Q: The target is an antibiotic biosynthesis monooxygenase from Bacillaceae: MDRFGLFGKLTAKDGYGEQLASILLEASHAMKEVSGCELYVVSAAENEPDAVMVYEVWINEEAHKASLAMEATQNLIMQAKPIIAGMERISTFKPVGGKGL

The starting antibody Fv, with heavy (HC) and light (LC) chains each numbered sequentially, is: VH: DVQLQESGPSLVKPSQTLSLTCSVTGDSIKLFPWSWIRKFPGNRLEYMGYVTYRGSTAYNPSLKSRISITRDTSKNQYYLDLNSVTTEDTATYYCANNVRGYWGQGTLVTVSA VL: DIVLTQSPATLSVTPGNSVSLSCRASQSVEYLLHWYQQKSHESPRLLIKATKFKNSGIPSRFSGSGSGTDFTLSINSVETEDFGMYFCQQSGGKHWTFGGGTKLEIK

Predicted complex (target, then binder):
Amino acid sequence: MDRFGLFGKLTAKDGYGEQLASILLEASHAMKEVSGCELYVVSAAENEPDAVMVYEVWINEEAHKASLAMEATQNLIMQAKPIIAGMERISTFKPVGGKGL
Amino acid sequence: DVQLQESGPSLVKPSQTLSLTCSVTGDSIKLFPWSWIRKFPGNRLEYMGYVTYRGSTAYNPSLKSRISITRDTSKNQYYLDLNSVTTEDTATYYCANNVRGYWGQGTLVTVSA
Amino acid sequence: DIVLTQSPATLSVTPGNSVSLSCRASQSVEYLLHWYQQKSHESPRLLIKATKFKNSGIPSRFSGSGSGTDFTLSINSVETEDFGMYFCQQSGGKHWTFGGGTKLEIK
């Protein structure tokens, strides 16, 4: 099956951007144990201190959907929900290869 | 295995600056916020502040005029400076990464003439 | 500041019995309430993150519940190694605070 790529932007409530980034970094560390996750990159948004960008690559879309049910993922969602002002899936795509994959 | 270790003086005179070092092994201080927390006699915990992954700081408003948290990523260390101490600053000081749940052993600092 | 009020201040229990420790917040922290254990001469140990999620290595007898302003740490069948101080901590505000603690001691 085709790889599943996802690029998203999460925006924290005013002044919560560093906390949001920390929550997403915790998620990235948990992904080290998830074989279906090939790439999980957390980036600070330039000139937007409350925005965090996440770039993900999964072996397929079903692996990504399955990850949402993981206890570690649910923990991080509950931590983020009270401090999120918005979230946007910028793009989905089919990674065909590259350095790091 | 992540380890945090506080170091610095155990005795500081009033009006001086309390300076502590947290040495971190097993993880990079470039990731996550890294915190200073203190425990007063009588078991009250106070969150003092943290340095972020970007190197910016956030401080407890009650300490903001006299606290400074800095880091040296080349040494994987971060630091606490607390100015103008009084005997009410006597406490056990911990460095911590509360997101990951890591704490140092704590160091007792006594402020006395 | 968000004030966390823990009750009781001291809880005496016979090993094998179950207990509940209360933490009440002065304003809603939604689910951003965490529990720590601190035994004598030890650093605090994270037990429960975000109301109900056990930290790695935490025994199954510990559980957390609640939301908003009312939170509970439950210890089913207390063991002798469980005696010590228990603190709640909130991260719902921009400034994080701890509760005053509950001392769990042998009856």
């Amino acid at each position: 099956m085709d790889r599943f790529g996802l690029f998203g932007k999460l925006t924290a409530k005013d002044g919560y951007g560093e906390q949001l980034a920390s929550i997403l970094l915790e998620a990235s560390h948990a992904m080290k144990e998830v074989s279906g996750c090939e790439l999980y990159v957390v980036s600070a948004a330039e000139n937007e201190p409350d925005a965090v960008m996440v770039y993900e690559v999964w072996i397929n879309e079903e692996a990504h959907k399955a990850s949402l049910a993981m206890e570690a993922t649910q923990n991080l969602i509950m931590q983020a929900k009270p401090i999120i002002a918005g979230m946007e899936r910028i793009s989905t795509f089919k990674p065909v290869g590259g350095k790091g994959l | 295995d992540v380890q945090l270790q506080e170091s610095g003086p155990s005795l500081v005179k009033p009006s001086q600056t309390l300076s502590l070092t947290c040495s971190v092994t097993g993880d990079s201080i470039k990731l996550f916020p890294w915190s200073w927390i203190r425990k007063f006699p009588g078991n009250r915990l106070e969150y003092m502040g943290y340095v972020t992954y970007r190197g910016s700081t956030a401080y407890n408003p009650s300490l903001k005029s006299r606290i400074s948290i800095t880091r040296d990523t080349s040494k994987n260390q971060y630091y606490l400076d607390l100015n103008s101490v009084t005997t009410e600053d006597t406490a056990t000081y911990y460095c911590a990464n509360n997101v990951r749940g890591y704490w140092g052993q704590g160091t007792l600092v006594t402020v006395s003439a | 500041d968000i004030v966390l009020t823990q009750s009781p201040a001291t809880l005496s229990v016979t090993p094998g019995n179950s207990v509940s420790l209360s933490c009440r917040a002065s304003q809603s922290v939604e689910y951003l309430l965490h529990w720590y254990q601190q035994k004598s001469h030890e650093s605090p140990r994270l037990l429960i993150k975000a109301t109900k999620f056990k930290n790695s290595g935490i025994p199954s007898r510990f559980s957390g519940s609640g939301s908003g302003t009312d939170f509970t740490l439950s210890i089913n069948s207390v063991e002798t190694e469980d005696f010590g101080m228990y603190f709640c901590q909130q991260s719902g505000g921009k400034h994080w605070t701890f509760g005053g603690g509950t001392k769990l001691e042998i009856k």

A: All structures and binding outcomes here are predictions from modelled interfaces, not measurements.

Q: What does HC Tyr53Leu with LC Leu32Asn/Phe53Gln do? HC Tyr53 touches target Glu18, Ala21 and Ala44; LC Leu32 meets target Gln79 and Pro82; LC Phe53 covers target Glu71, Gln74, Asn75 and Met78.

A: Predicted affinity decreases, and no reliable pose emerges. Losing hydrophobic surface may hurt, but the edits cannot be judged separately.

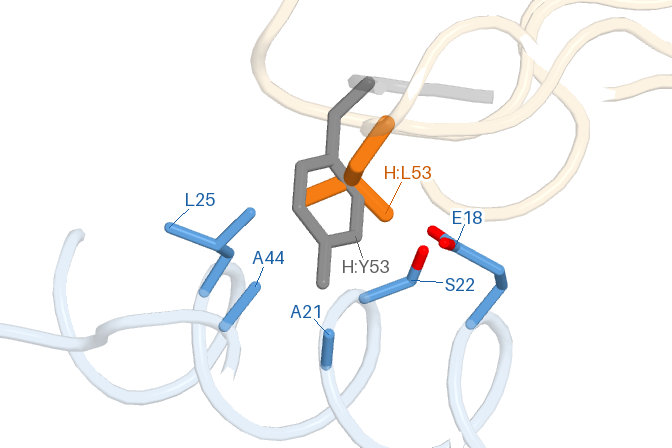
HC Tyr53Leu, old side chain gray and new orange, near target Glu18, Ala21 and Ala44 in blue. Each close-up shows one of several predicted models, with close polar atoms joined by dashes; the discussion ignores those that don't recur across predictions.

Q: And HC Phe32Tyr with LC Leu32Asn/Trp96Ser? HC Phe32 lies against target Leu25, Glu26 and His29, and the LC pair against target Gln79, Pro82 and Gln19.

A: This variant scores below the start. Its placement is uncertain, though the polar LC replacements plausibly sacrifice packing.

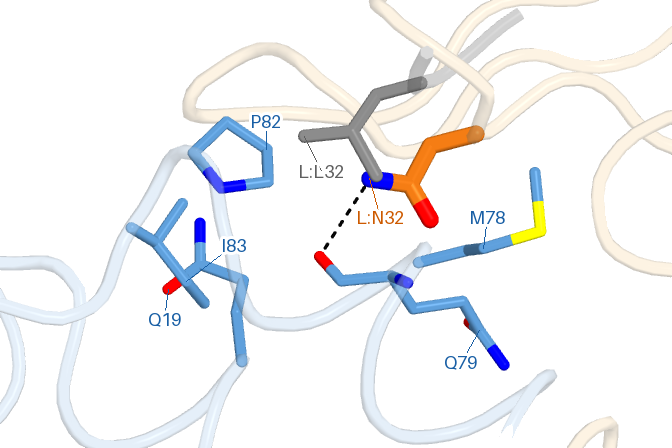
LC Leu32Asn near target Gln79 and Pro82.

Q: What about HC Tyr53Arg with LC Ala50Ile/Lys52Met? The tyrosine sits by target Ala21 and Ala44, while the LC residues touch target Gln79 and Met78.

A: It comes out behind in the prediction, leaving no dependable contacts to explain why.

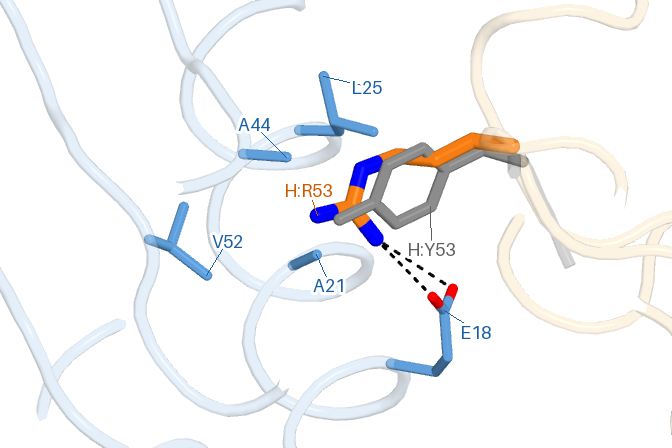
HC Tyr53Arg near target Glu18, Ala21 and Ala44.

Q: Framework residue LC Lys49 forms a salt bridge with target Glu26 and touches Gln79. How does LC Lys49Leu fare?

A: Predicted affinity is lower, with no settled pose. Leucine cannot pair with a carboxylate, so the salt bridge probably matters.

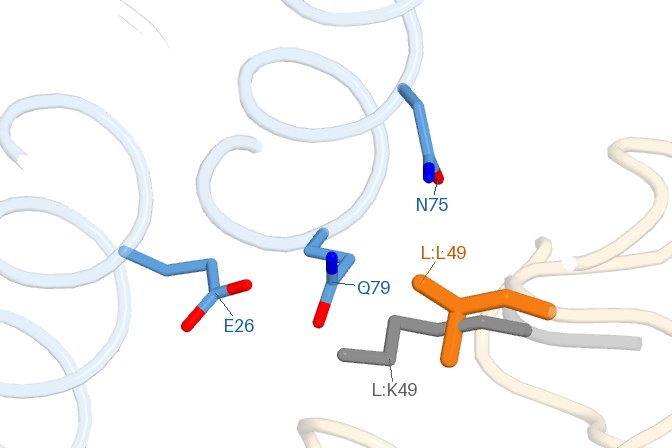
LC Lys49Leu near target Glu26 and Gln79.

Q: What of HC Leu31Phe/Arg54Tyr with LC Tyr31Arg? HC Leu31 has no stable contact, HC Arg54 pairs with target Glu18 and touches Ala44, and LC Tyr31 meets target Met78.

A: The variant scores below the start. Its geometry is unresolved, but giving up a salt bridge could contribute.

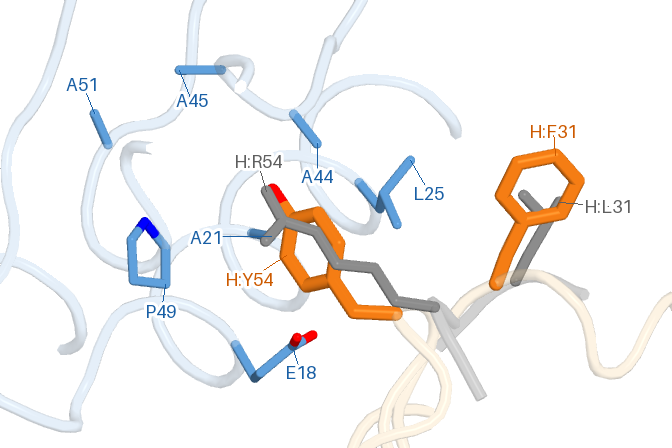
HC Leu31Phe/Arg54Tyr, overlaid on the earlier pose, near target Glu18, Leu25 and Ala44.

Q: And HC Phe32Tyr/Ser56Gly with LC Tyr31Asp? These replace the ring against target Leu25, Glu26 and His29, a serine grazing target Glu18, and the ring on target Met78.

A: Predicted affinity decreases. Aspartate may be a poor neighbour for methionine, although no trustworthy pose supports that.

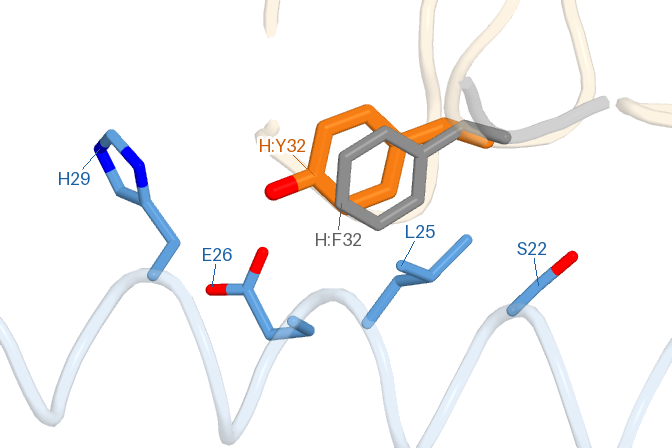
HC Phe32Tyr near target Leu25, Glu26 and His29.

Q: HC Arg100 only brushes target His29. What happens with HC Arg100Asn?

A: It falls behind in the prediction and cannot be placed reliably. That faint contact explains little; perhaps positive charge near target Glu26 helps.

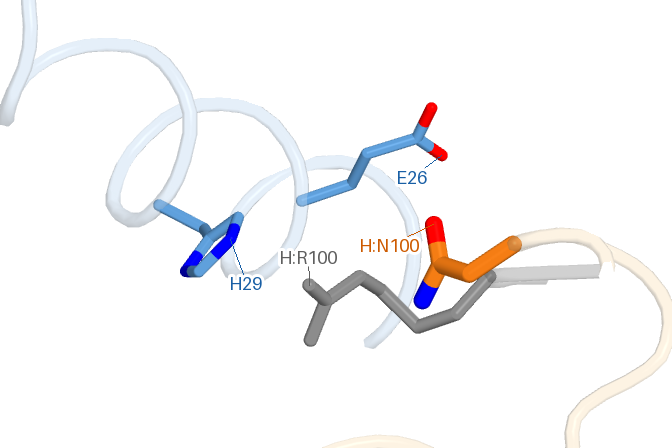
HC Arg100Asn near target Glu26 and His29.

Q: How about HC Val99Trp with LC Ala50Asp/Phe53Val? The originals touch target Glu26, Gln79 and the helix around Asn75, respectively.

A: Predicted affinity is lower, so the start remains the current lead. With the pose unclear, crowding by tryptophan or burial of aspartate are only possibilities.

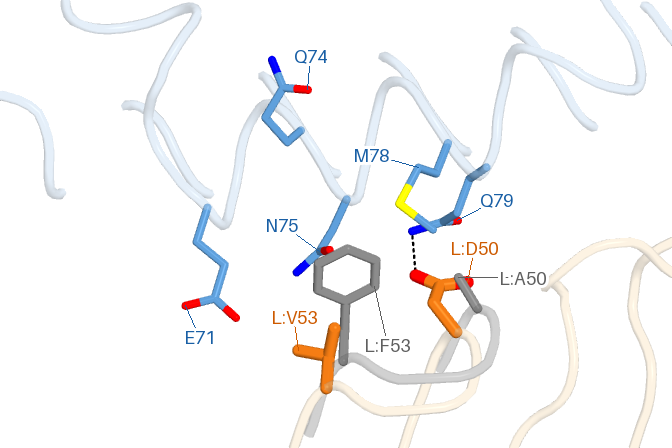
LC Ala50Asp/Phe53Val near target Asn75, Met78 and Gln79.

Q: What does HC Tyr53Phe/Arg100Ser with LC Lys94Arg give? The HC pair meets the target's Ala21 patch and His29; LC Lys94 hydrogen-bonds to target Asp14's backbone and, through its own backbone, to target Tyr16.

A: Predicted affinity is about unchanged, and the edits are not kept. HC Phe53 retains the tyrosine's contacts, suggesting the hydroxyl is dispensable. HC Ser100 makes no lasting contact, and LC Arg94 rests on target Tyr16 without either hydrogen bond.

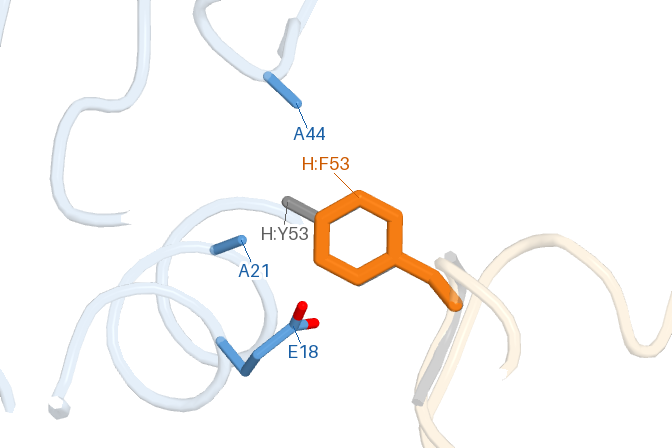
HC Tyr53Phe near target Glu18, Ala21 and Ala44.

Q: HC Pro33, in CDR-H1, touches target Ser22. What about HC Pro33Ile?

A: Predicted affinity increases, making this the current lead. Isoleucine reaches target Gln19 as well as Ser22. HC Leu31 now meets target Leu25 and HC Ser56 hydrogen-bonds to target Glu18, though some packing on target Ala44 and Glu26 goes. A larger side chain on a freer backbone may help the loop settle against the helix.

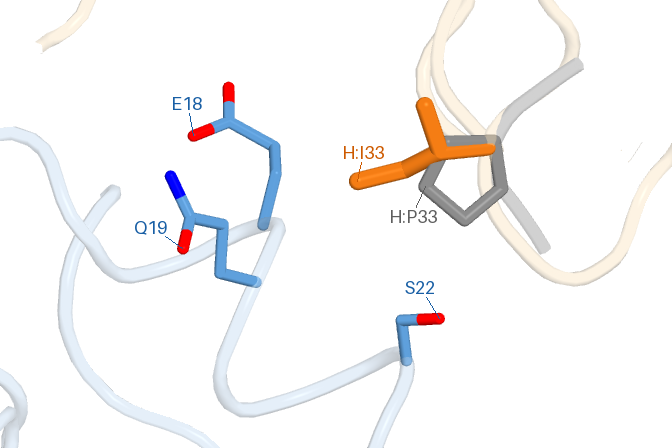
HC Pro33Ile near target Glu18, Gln19 and Ser22.

Q: In this lead, LC Phe53 of CDR-L2 contacts target Asn75 and Met78. And LC Phe53Val alone?

A: It scores below the current lead. Valine touches the same residues, but probably covers them less fully than a broad ring.

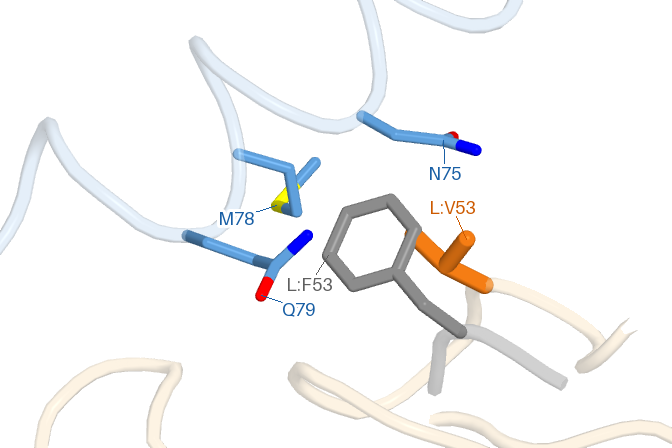
LC Phe53Val near target Asn75 and Met78.

Q: What follows from HC Ser56Asn/Ala58Leu with LC Gly92Tyr? HC Ser56 bonds to target Glu18, HC Ala58 has no steady partner, and LC Gly92's backbone bonds to target Tyr16.

A: This variant comes out ahead in the prediction and becomes the current lead. Both hydrogen bonds persist, HC Asn56 adds packing against target Glu18, and LC Tyr92 reaches target Pro82 and Ile83. HC Leu58 finds no regular contact. Covering that hydrophobic loop plausibly helps, though no edit is isolated.

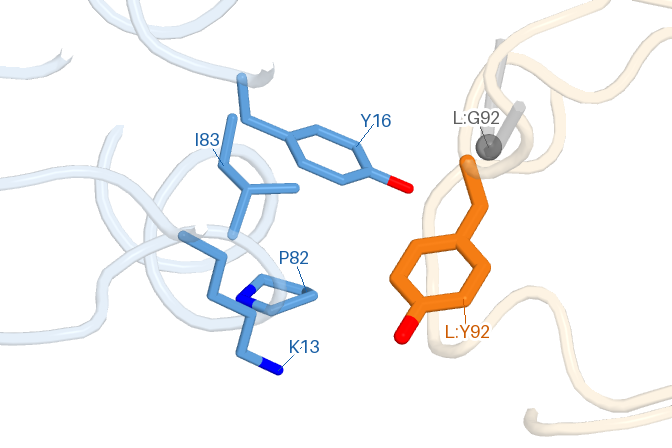
LC Gly92Tyr near target Tyr16, Pro82 and Ile83.

Q: LC Ala50 sits against target Gln79. How does LC Ala50Ser compare?

A: Predicted affinity is lower. Serine hydrogen-bonds to target Asn75 instead, while HC Arg100 loses target Glu26 and LC Phe53 loses target Gln74. The bond may not repay the lost packing and the cost of stripping water from a hydroxyl.

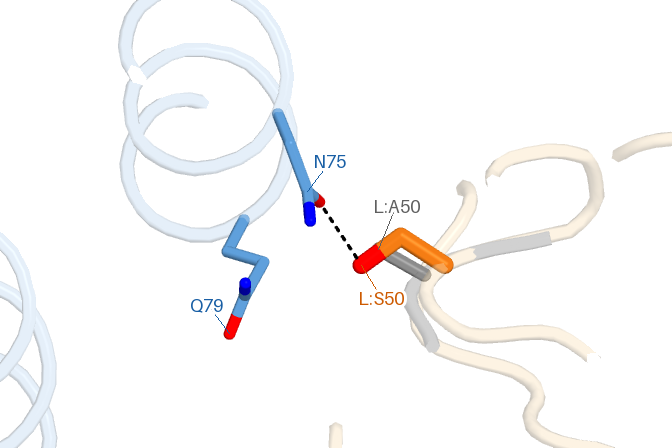
LC Ala50Ser near target Asn75 and Gln79.

Q: And HC Phe32Asp/Thr52Ser with LC Lys94Leu? HC Phe32 now covers target Ser22, Leu25, Glu26 and His29, HC Thr52 hydrogen-bonds to target Glu18, and LC Lys94 touches target Tyr16.

A: It scores above the current lead and replaces it. HC Asp32 hydrogen-bonds to target Ser22 and still touches Leu25. HC Ser52 keeps the bond to target Glu18, joined by HC Tyr50. LC Leu94 lies against target Gly15 and Tyr16, with a backbone bond to the latter. Some packing elsewhere disappears, including HC Ile33 on target Gln19. The added hydrogen bonds may outweigh that, but credit belongs to the combination.

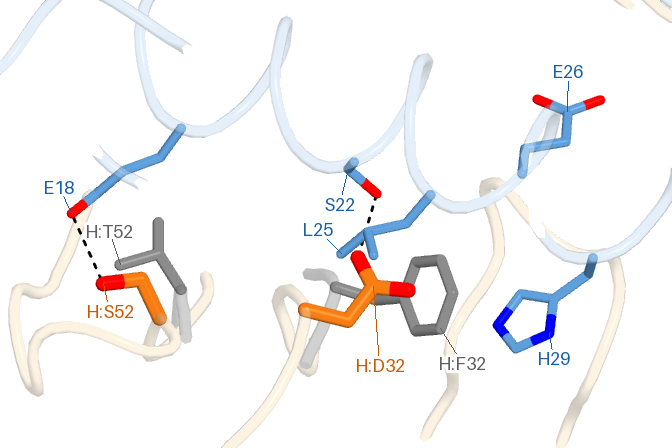
HC Phe32Asp/Thr52Ser near target Glu18, Ser22 and Leu25.

Q: What about HC Val99Ile with LC Tyr31His/Asn55Glu? HC Val99 touches target Ser22 and Glu26, LC Tyr31 meets target Met78, and LC Asn55 has no consistent contact.

A: The prediction is roughly level, so the current lead stays. LC His31 keeps target Met78, HC Ile99 only skims its partners, and LC Glu55 puts negative charge near target Glu26. Shifted packing at LC Lys49 and Ala50 may compensate.

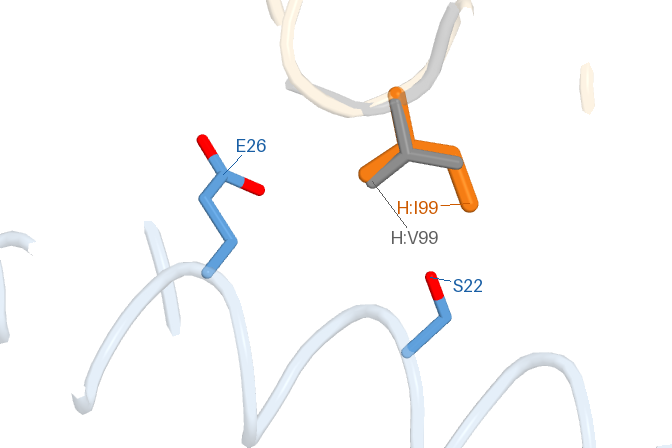
HC Val99Ile near target Ser22 and Glu26.

Q: Which design is best overall?

A: The one carrying HC Phe32Asp/Pro33Ile/Thr52Ser/Ser56Asn/Ala58Leu and LC Gly92Tyr/Lys94Leu. Its predicted affinity is far higher than the start's, and its interface is modelled confidently.

Its sequence is: VH: DVQLQESGPSLVKPSQTLSLTCSVTGDSIKLDIWSWIRKFPGNRLEYMGYVSYRGNTLYNPSLKSRISITRDTSKNQYYLDLNSVTTEDTATYYCANNVRGYWGQGTLVTVSA VL: DIVLTQSPATLSVTPGNSVSLSCRASQSVEYLLHWYQQKSHESPRLLIKATKFKNSGIPSRFSGSGSGTDFTLSINSVETEDFGMYFCQQSYGLHWTFGGGTKLEIK

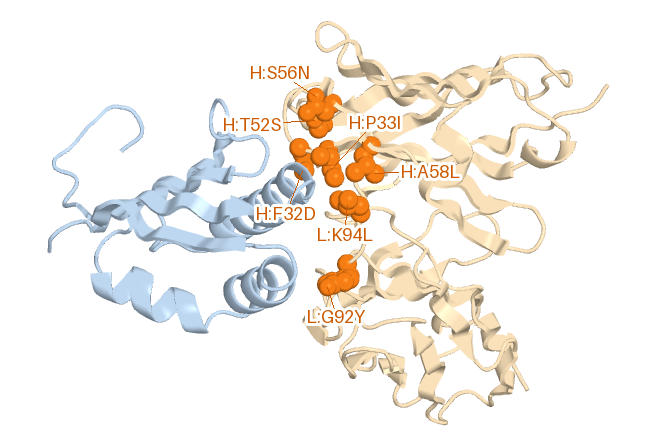
The final complex, target pale blue and binder pale orange, with changed side chains as orange spheres.

Q: What does this target want from a binder?

A: Along the target's Glu18 to His29 helix, the predictions favor hydrogen bonding: HC Tyr50, Ser52 and Asn56 around target Glu18, and HC Asp32 at target Ser22. They also favor isoleucine at HC 33, probably a ring at HC 53, and positive LC Lys49 and HC Arg100 near target Glu26 and His29.

Around target Asn75 to Ile83, they favor nonpolar packing from aromatic LC Phe53 and small LC Ala50. LC Leu32 and Tyr92 at target Pro82, and LC Leu94 at target Tyr16, fit that pattern, though only combined edits support them.

The predictions argue against neutralizing LC Lys49, shrinking LC Phe53 or trading LC Ala50's packing for a hydrogen bond.